# An antibody Fv against a nuclear transport factor 2 family protein

The target is a bacterial protein of the nuclear transport factor 2 family.

Target sequence: MTTKEIVDKYFECVNKGDWDGWLELFDDKVVMDEQMLGHIEGRKDLAKGIEGLRSNKDFHNYPQEIVIEGERAVVICHLTTPFHNNKIDIRVANFYKIKNGKIVYFANFHDTAPFKG

Starting Fv, numbered sequentially along each chain: VH: DVQLQESGPSLVKPSQTLSLTCSVTGDSFTGIFSSWIRKFPGNRLEYMGYVMRTGITNYNPSLKSRISITRDTSKNQYYLDLNSVTTEDTATYYCANGLPDYWGQGTLVTVSA VL: DIVLTQSPATLSVTPGNSVSLSCRASQSVSNQLHWYQQKSHESPRLLIKFATKLESGIPSRFSGSGSGTDFTLSINSVETEDFGMYFCQQSNNLPHTFGGGTKLEIK

Modelled complex:
Amino acid sequence: MTTKEIVDKYFECVNKGDWDGWLELFDDKVVMDEQMLGHIEGRKDLAKGIEGLRSNKDFHNYPQEIVIEGERAVVICHLTTPFHNNKIDIRVANFYKIKNGKIVYFANFHDTAPFKG
Amino acid sequence: DVQLQESGPSLVKPSQTLSLTCSVTGDSFTGIFSSWIRKFPGNRLEYMGYVMRTGITNYNPSLKSRISITRDTSKNQYYLDLNSVTTEDTATYYCANGLPDYWGQGTLVTVSA
Amino acid sequence: DIVLTQSPATLSVTPGNSVSLSCRASQSVSNQLHWYQQKSHESPRLLIKFATKLESGIPSRFSGSGSGTDFTLSINSVETEDFGMYFCQQSNNLPHTFGGGTKLEIK
């Protein structure tokens, strides 16, 4: 799969709640710097980190702008999800490094103030 | 796989700060929330609040500015500080992770003059 | 705060019989309701998460049902080890809240 195809599949899986398909996009030894979950190493720990999302049918993340250079991508996207007493509605920047058709590094960046009580 | 253990004083005087430590062993990733929960005499449970691996906190509004939950990832520990305690803060205090999936054994803290 | 009302407060049962425990929320908590067992001098143990999902290592005689405001924990063929306190907890709204508990005791 090309970098573009992997990025498109990433959002397809998120928005239809296909978390098993989503996990398959990642290298077994992926490194992730997720702004809420922190630093994660390996697909196994990533699967633990998203366990709560499997039950969240209102978690949606829509790509708005996609910038690709070789095996790297930046996506500006629009995240909506319930979080406790609030509905989150924020812009997020996702950064991807792809190697051998798999995501080997991911990071996201967004405002965390809406997640504080 | 994951074990949590509370430690700290069992007796605290009114107006003092109650400080407890939760030590976490096992899997280094223990879920999103590291929390404190207390059980009052009479079986009432109260969720006090949580801290995330990233330092984001959410507290029960009933505890307002009295509560602080912090963490030290280098020690696999997180902490409860509850200021200005009264006899009404007498309870068994649990540290817990996840929903919670994992609970410590609990520690009874008595607030008495 | 979301109030969780558990009923009955005490439930007496002969081992081998089946029981149902009720938890009612003051407003919708979606599927964000969890069930715990607590025996004397022990910490709570998670039984059911997200209303219906059995926690790993929990016997299959335990099951959960419901969504929104009305939830049920069912125990098919109660065993002597099942006696103790049962609590429901919601995680949909802050603060997270617990029900007042149901004591399951031998008849």

All structures and outcomes here are model predictions, and none has been checked by experiment.

## 1. Heavy-chain T54V

In CDR-H2, heavy-chain T54V leaves predicted binding to the target about as it is. Threonine lies against target M36 and hydrogen-bonds to its backbone. Valine has a similar shape but no hydroxyl, so it gives up that bond while resting against target Q35 and M36. Heavy-chain I56 also reaches target F115. The added packing may offset the lost bond, and the starting design remains the reference.

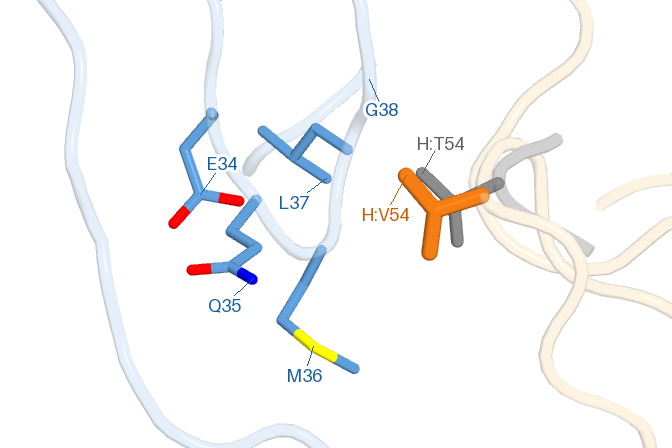
Heavy-chain T54V beside target Q35, M36 and L37, with the old side chain in gray, the new one in orange and target residues in blue. Each close-up shows one of several predicted models, with close polar atoms joined by dashes; the text goes by what most predictions agree on, which may be fewer bonds.

## 2. Heavy-chain Y50F

What heavy-chain Y50F does to predicted binding is weaken it sharply. This CDR-H2 tyrosine both touches and hydrogen-bonds to H84, in a target loop. Phenylalanine keeps the ring but lacks the hydroxyl, and the candidate cannot be placed on the target with confidence. The loss suggests that the starting design relies on this polar link to the histidine. Y50 stays.

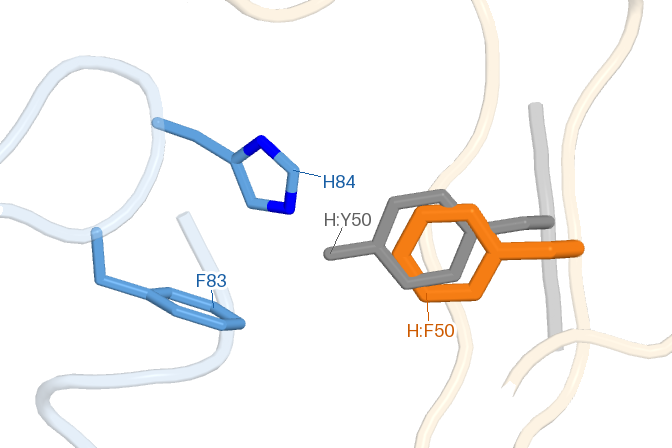
Heavy-chain Y50F with target F83 and H84.

## 3. Heavy-chain N58Y

For heavy-chain N58Y, computed binding is far lower. In the reference, this CDR-H2 asparagine hydrogen-bonds to the backbone of target F115 and G117, at the end of the target chain. Tyrosine replaces a compact amide with a long aromatic group that probably cannot make the same bonds. No reliable complex emerges, and the substitution is dropped.

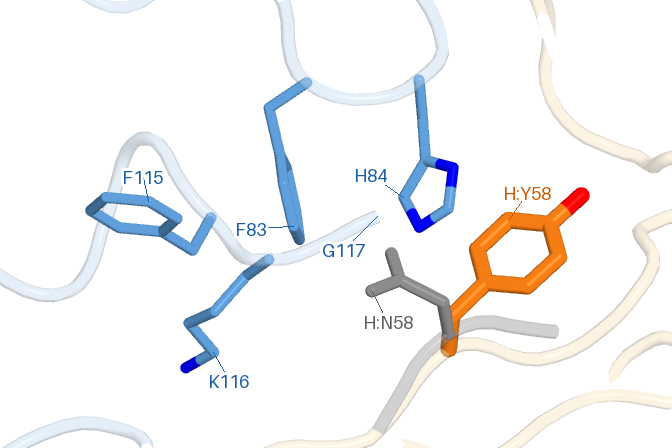
Heavy-chain N58Y with target H84, F115, K116 and G117.

## 4. Heavy-chain N58D

The heavy-chain N58D candidate is also predicted to bind far more weakly than the reference. Aspartate matches asparagine in size, yet the binding mode again becomes uncertain, so bulk alone cannot explain both results. Asparagine can donate hydrogen bonds to backbone carbonyls, whereas aspartate is a charged acceptor. A small, neutral donor seems to suit this site, and N58 is retained.

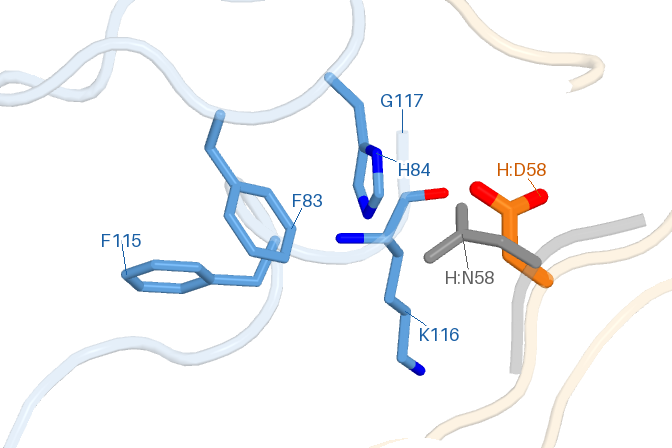
Heavy-chain N58D with target H84, F115, K116 and G117.

## 5. Heavy-chain F33Y

If you make heavy-chain F33Y, predicted binding goes up. The CDR-H1 phenylalanine only grazes target H84, whereas tyrosine rests against it and adds a hydrogen bond, plausibly anchoring the loop better.

Other contacts shift too. Heavy-chain Y50 loses its own bond to target H84, and heavy-chain N58 its bond to the target F115 backbone. Heavy-chain I56 meets target F115, light-chain Q32 bonds to target S55, and light-chain F50 meets target E51. This candidate becomes the reference.

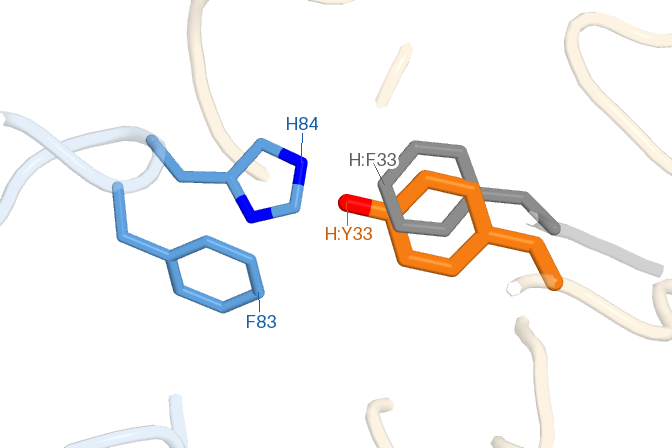
Heavy-chain F33Y with target F83 and H84.

## 6. Heavy-chain I32L

For modelled binding, heavy-chain I32L is beneficial. Isoleucine at this CDR-H1 position contacts target L37, while leucine reaches target M36, L37 and F83. The two side chains have the same volume, but leucine branches farther from the backbone, which appears to fit this hydrophobic patch better. Light-chain N31 takes over from light-chain Q32 in bonding to target S55, and heavy-chain T54 loses contact with target Q35. L32 joins Y33 in the new reference.

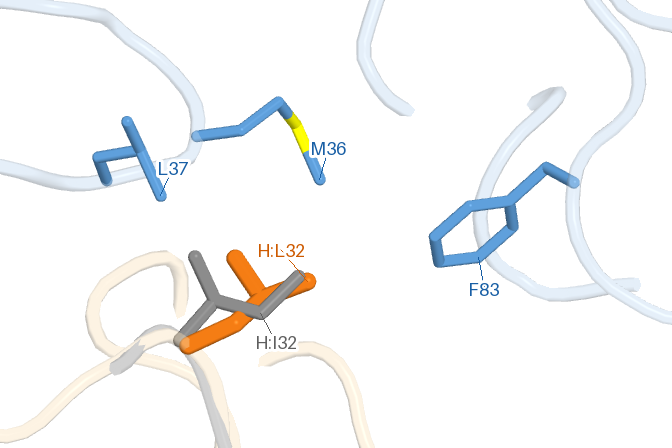
Heavy-chain I32L with target M36, L37 and F83.

## 7. Heavy-chain R53M

In CDR-H2, heavy-chain R53M greatly weakens predicted binding. Arginine hydrogen-bonds to the backbone of L37, in a target strand. Methionine is also long and flexible, but it has no side-chain donor and merely brushes target L37 and G38. Heavy-chain F29 loses its backbone bond to target D45 as well. An exposed stretch of backbone probably prefers a polar partner, and the reference is unchanged.

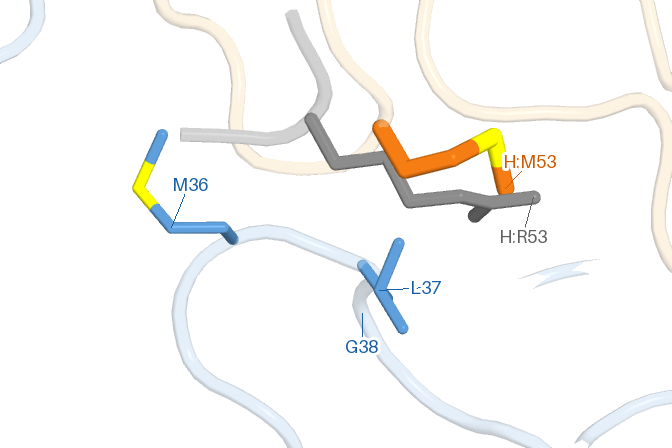
Heavy-chain R53M with target M36, L37 and G38.

## 8. Light-chain H96P

The effect of light-chain H96P on computed binding is to weaken it severely. This CDR-L3 histidine hydrogen-bonds to target H84, engaging the same residue as heavy-chain Y33. Proline cannot supply that bond and also restricts the loop backbone. Either could be responsible, since the candidate yields no trustworthy pose to inspect. H96 is kept.

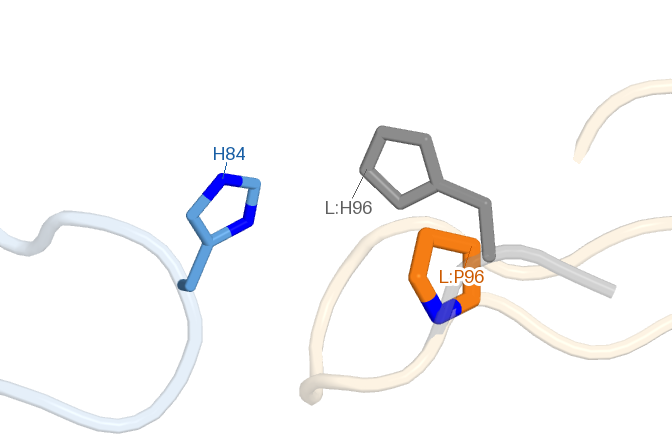
Light-chain H96P with target H84.

## 9. Heavy-chain D27N and R53Q

For heavy-chain D27N together with heavy-chain R53Q, predicted binding is higher. Position 27, in CDR-H1, has no stable target contact before or after, although in the starting design its aspartate lies near target D45 and pairs with target K48. At position 53, glutamine preserves the hydrogen bond to the target L37 backbone that methionine could not make.

Each substitution removes a charge while keeping a polar side chain. The contacts do not explain the gain, and neither substitution can be credited alone. Both enter the reference.

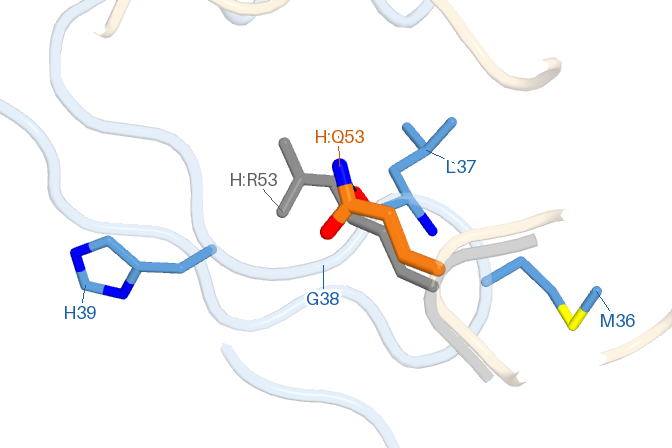
Heavy-chain R53Q with target M36, L37, G38 and H39.

## 10. Heavy-chain Y33W and light-chain K49Q

The candidate combining heavy-chain Y33W with light-chain K49Q is expected to bind far more weakly than the reference. Tryptophan replaces the tyrosine that bonds to target H84 with a larger ring system lacking the hydroxyl. In the light-chain framework, glutamine removes a salt bridge to target E51, along with a like-charge approach to target K48. No dependable pose is found, and the harm could come from either substitution or both. Neither is carried forward.

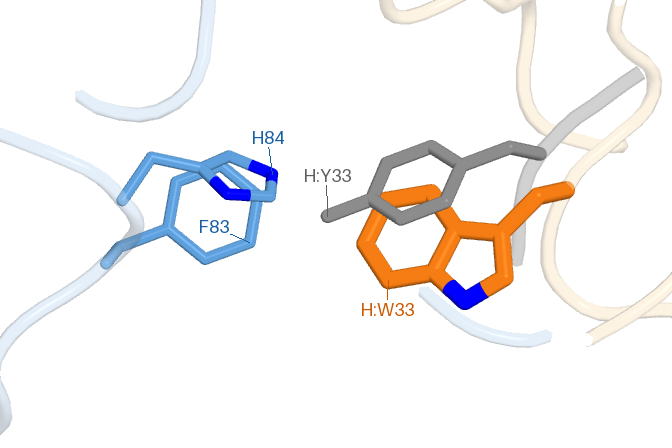
Heavy-chain Y33W with target F83 and H84.

## 11. Heavy-chain F29I

With heavy-chain F29I, predicted binding goes down steeply. This CDR-H1 phenylalanine lies between target L37 and I40, on the strand side, and target D45, K48 and G49, in a helix. Its backbone also bonds to target D45.

Isoleucine holds no lasting target contact. It is hydrophobic too, so the site seems to need the reach and flat face of the ring. A bond gained between heavy-chain N58 and the target G117 backbone does not make up the loss, and F29 stays.

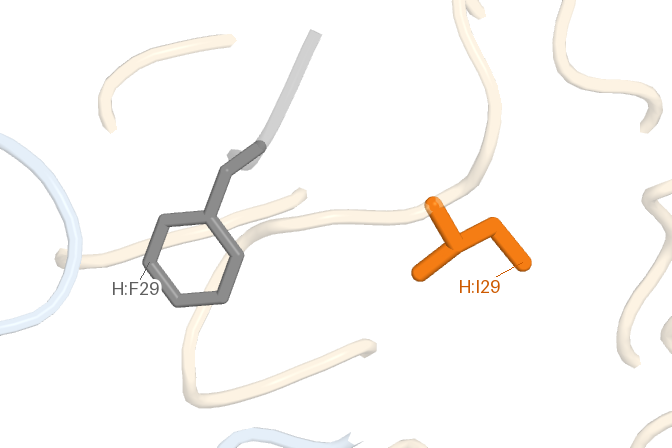
Heavy-chain F29I, with the old binder laid onto the new pose and no target residue close enough to be drawn.

## 12. Heavy-chain S28D

For computed binding, heavy-chain S28D is very harmful. The CDR-H1 serine makes only glancing contact with target D45. Aspartate puts a negative charge beside that carboxylate, making repulsion the likely cause. Across the interface, light-chain N31 also loses its bond to target S55. The reference keeps S28.

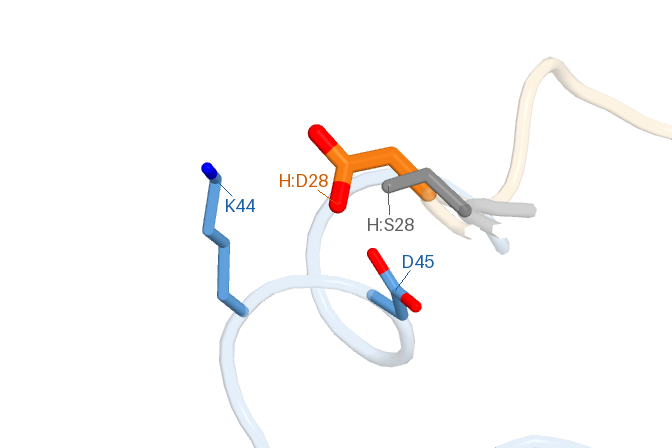
Heavy-chain S28D with target K44 and D45.

## 13. Light-chain S91G

In CDR-L3, light-chain S91G leaves predicted binding essentially unchanged. Serine and glycine alike have only marginal contact with target H84, which suggests that the serine hydroxyl contributes little. With nothing gained, the reference stands.

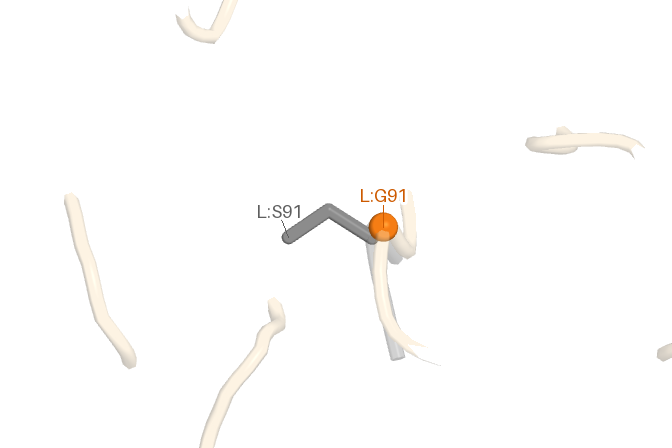
Light-chain S91G, with no target residue close enough to be drawn.

## 14. Heavy-chain L99A

What heavy-chain L99A does to modelled binding is weaken it greatly. The CDR-H3 leucine only skims target E51, and alanine has no persistent contact, a difference too small to explain the result.

Elsewhere, heavy-chain D101 loses its salt bridge to target K48, while heavy-chain T54 and I56 gain contacts with target Q35 and M36, respectively. Leucine may therefore support the shape of CDR-H3 or the overall seating of the Fv. It is retained.

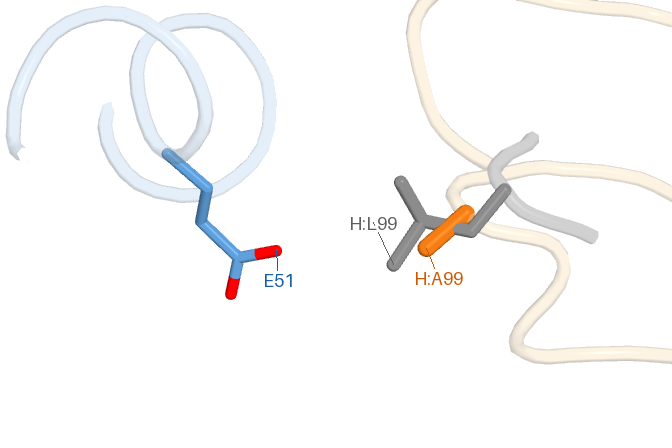
Heavy-chain L99A with target E51.

## 15. Light-chain S91D

For light-chain S91D, predicted binding is higher. Aspartate, like serine and glycine before it, scarcely reaches target H84, so direct contacts do not account for the improvement. Since removing the side chain makes little difference, the benefit may come from something the carboxylate adds, perhaps a longer-range electrostatic effect or support for neighbouring binder residues. This candidate becomes the reference.

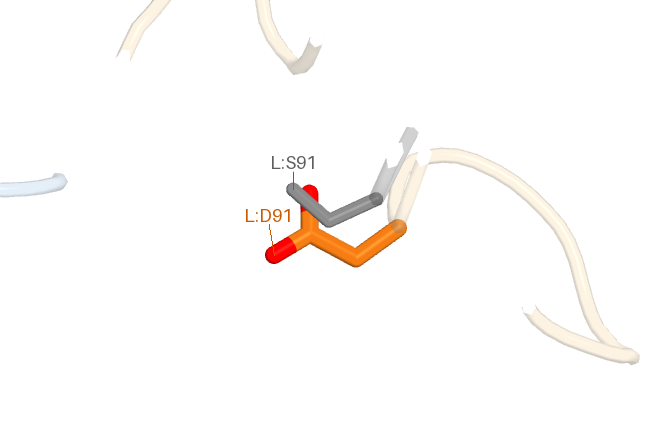
Light-chain S91D, with no target residue close enough to be drawn.

## 16. Heavy-chain Y33F and Q53R

The candidate with heavy-chain Y33F and Q53R, which restore two starting residues, is predicted to bind more weakly than the reference. Phenylalanine lies against target F83 and H84 but gives up the hydrogen bond to the histidine. Glutamine 53 is only in light contact with target M36, L37 and G38 in the current reference, whereas arginine bonds to the L37 backbone and packs against L37 and G38.

Heavy-chain S28 gains a bond to target D45 as heavy-chain F29 loses one, and light-chain contacts around target S55 rearrange. The decline fits the earlier advantage of tyrosine at position 33, but this pair does not separate the two effects. Neither substitution is kept.

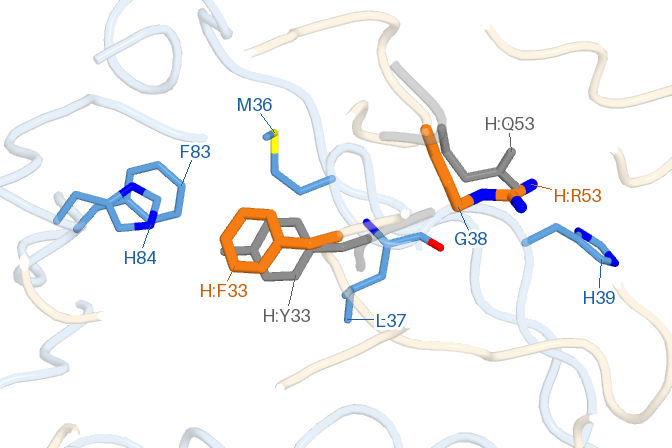
Heavy-chain Q53R and Y33F with target M36, L37, G38, F83 and H84.

## The final design and what the target favors

The best design is candidate 15, carrying heavy-chain D27N, I32L, F33Y and R53Q and light-chain S91D. It is predicted to bind far better than the starting Fv, and its interface is modelled with confidence.

Final sequence: VH: DVQLQESGPSLVKPSQTLSLTCSVTGNSFTGLYSSWIRKFPGNRLEYMGYVMQTGITNYNPSLKSRISITRDTSKNQYYLDLNSVTTEDTATYYCANGLPDYWGQGTLVTVSA VL: DIVLTQSPATLSVTPGNSVSLSCRASQSVSNQLHWYQQKSHESPRLLIKFATKLESGIPSRFSGSGSGTDFTLSINSVETEDFGMYFCQQDNNLPHTFGGGTKLEIK

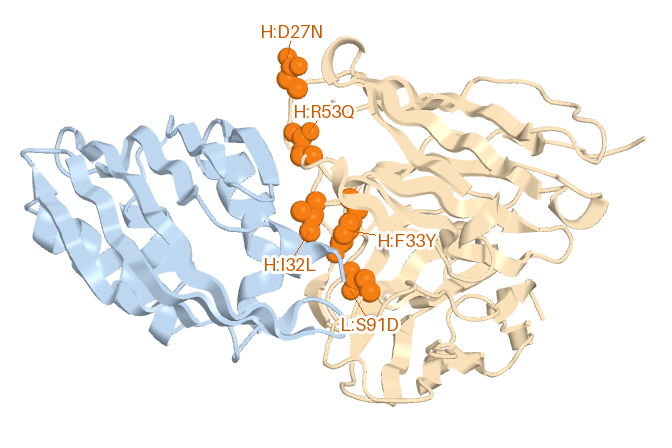
The whole final complex, with the target in pale blue, the binder in pale orange and side chains that differ from the start as orange spheres.

The predictions favor surrounding target H84 with rings that can also form hydrogen bonds. Heavy-chain Y33 and light-chain H96 bond to it, while heavy-chain Y50 and light-chain L94 lie against it, the latter also bonding through its backbone to target N85. On the hydrophobic surface, shape appears decisive: phenylalanine at heavy-chain 29 spans target L37, I40 and the adjacent helix, and leucine at heavy-chain 32 covers target M36, L37 and F83, with heavy-chain M52 alongside.

Around these anchors, the predictions favor a polar donor at heavy-chain 53, leucine at heavy-chain 99 and, for reasons the contacts leave open, aspartate at light-chain 91. Asparagine is preferred at heavy-chain 58, though it was varied only in the starting design. Salt bridges from heavy-chain D101 to target K48 and from light-chain K49 to target E51 persist, but neither residue was changed on its own.

The predictions argue against an acid at heavy-chain 28, beside target D45, against stripping hydrogen-bonding groups from around target H84, and against shrinking heavy-chain F29 or L99.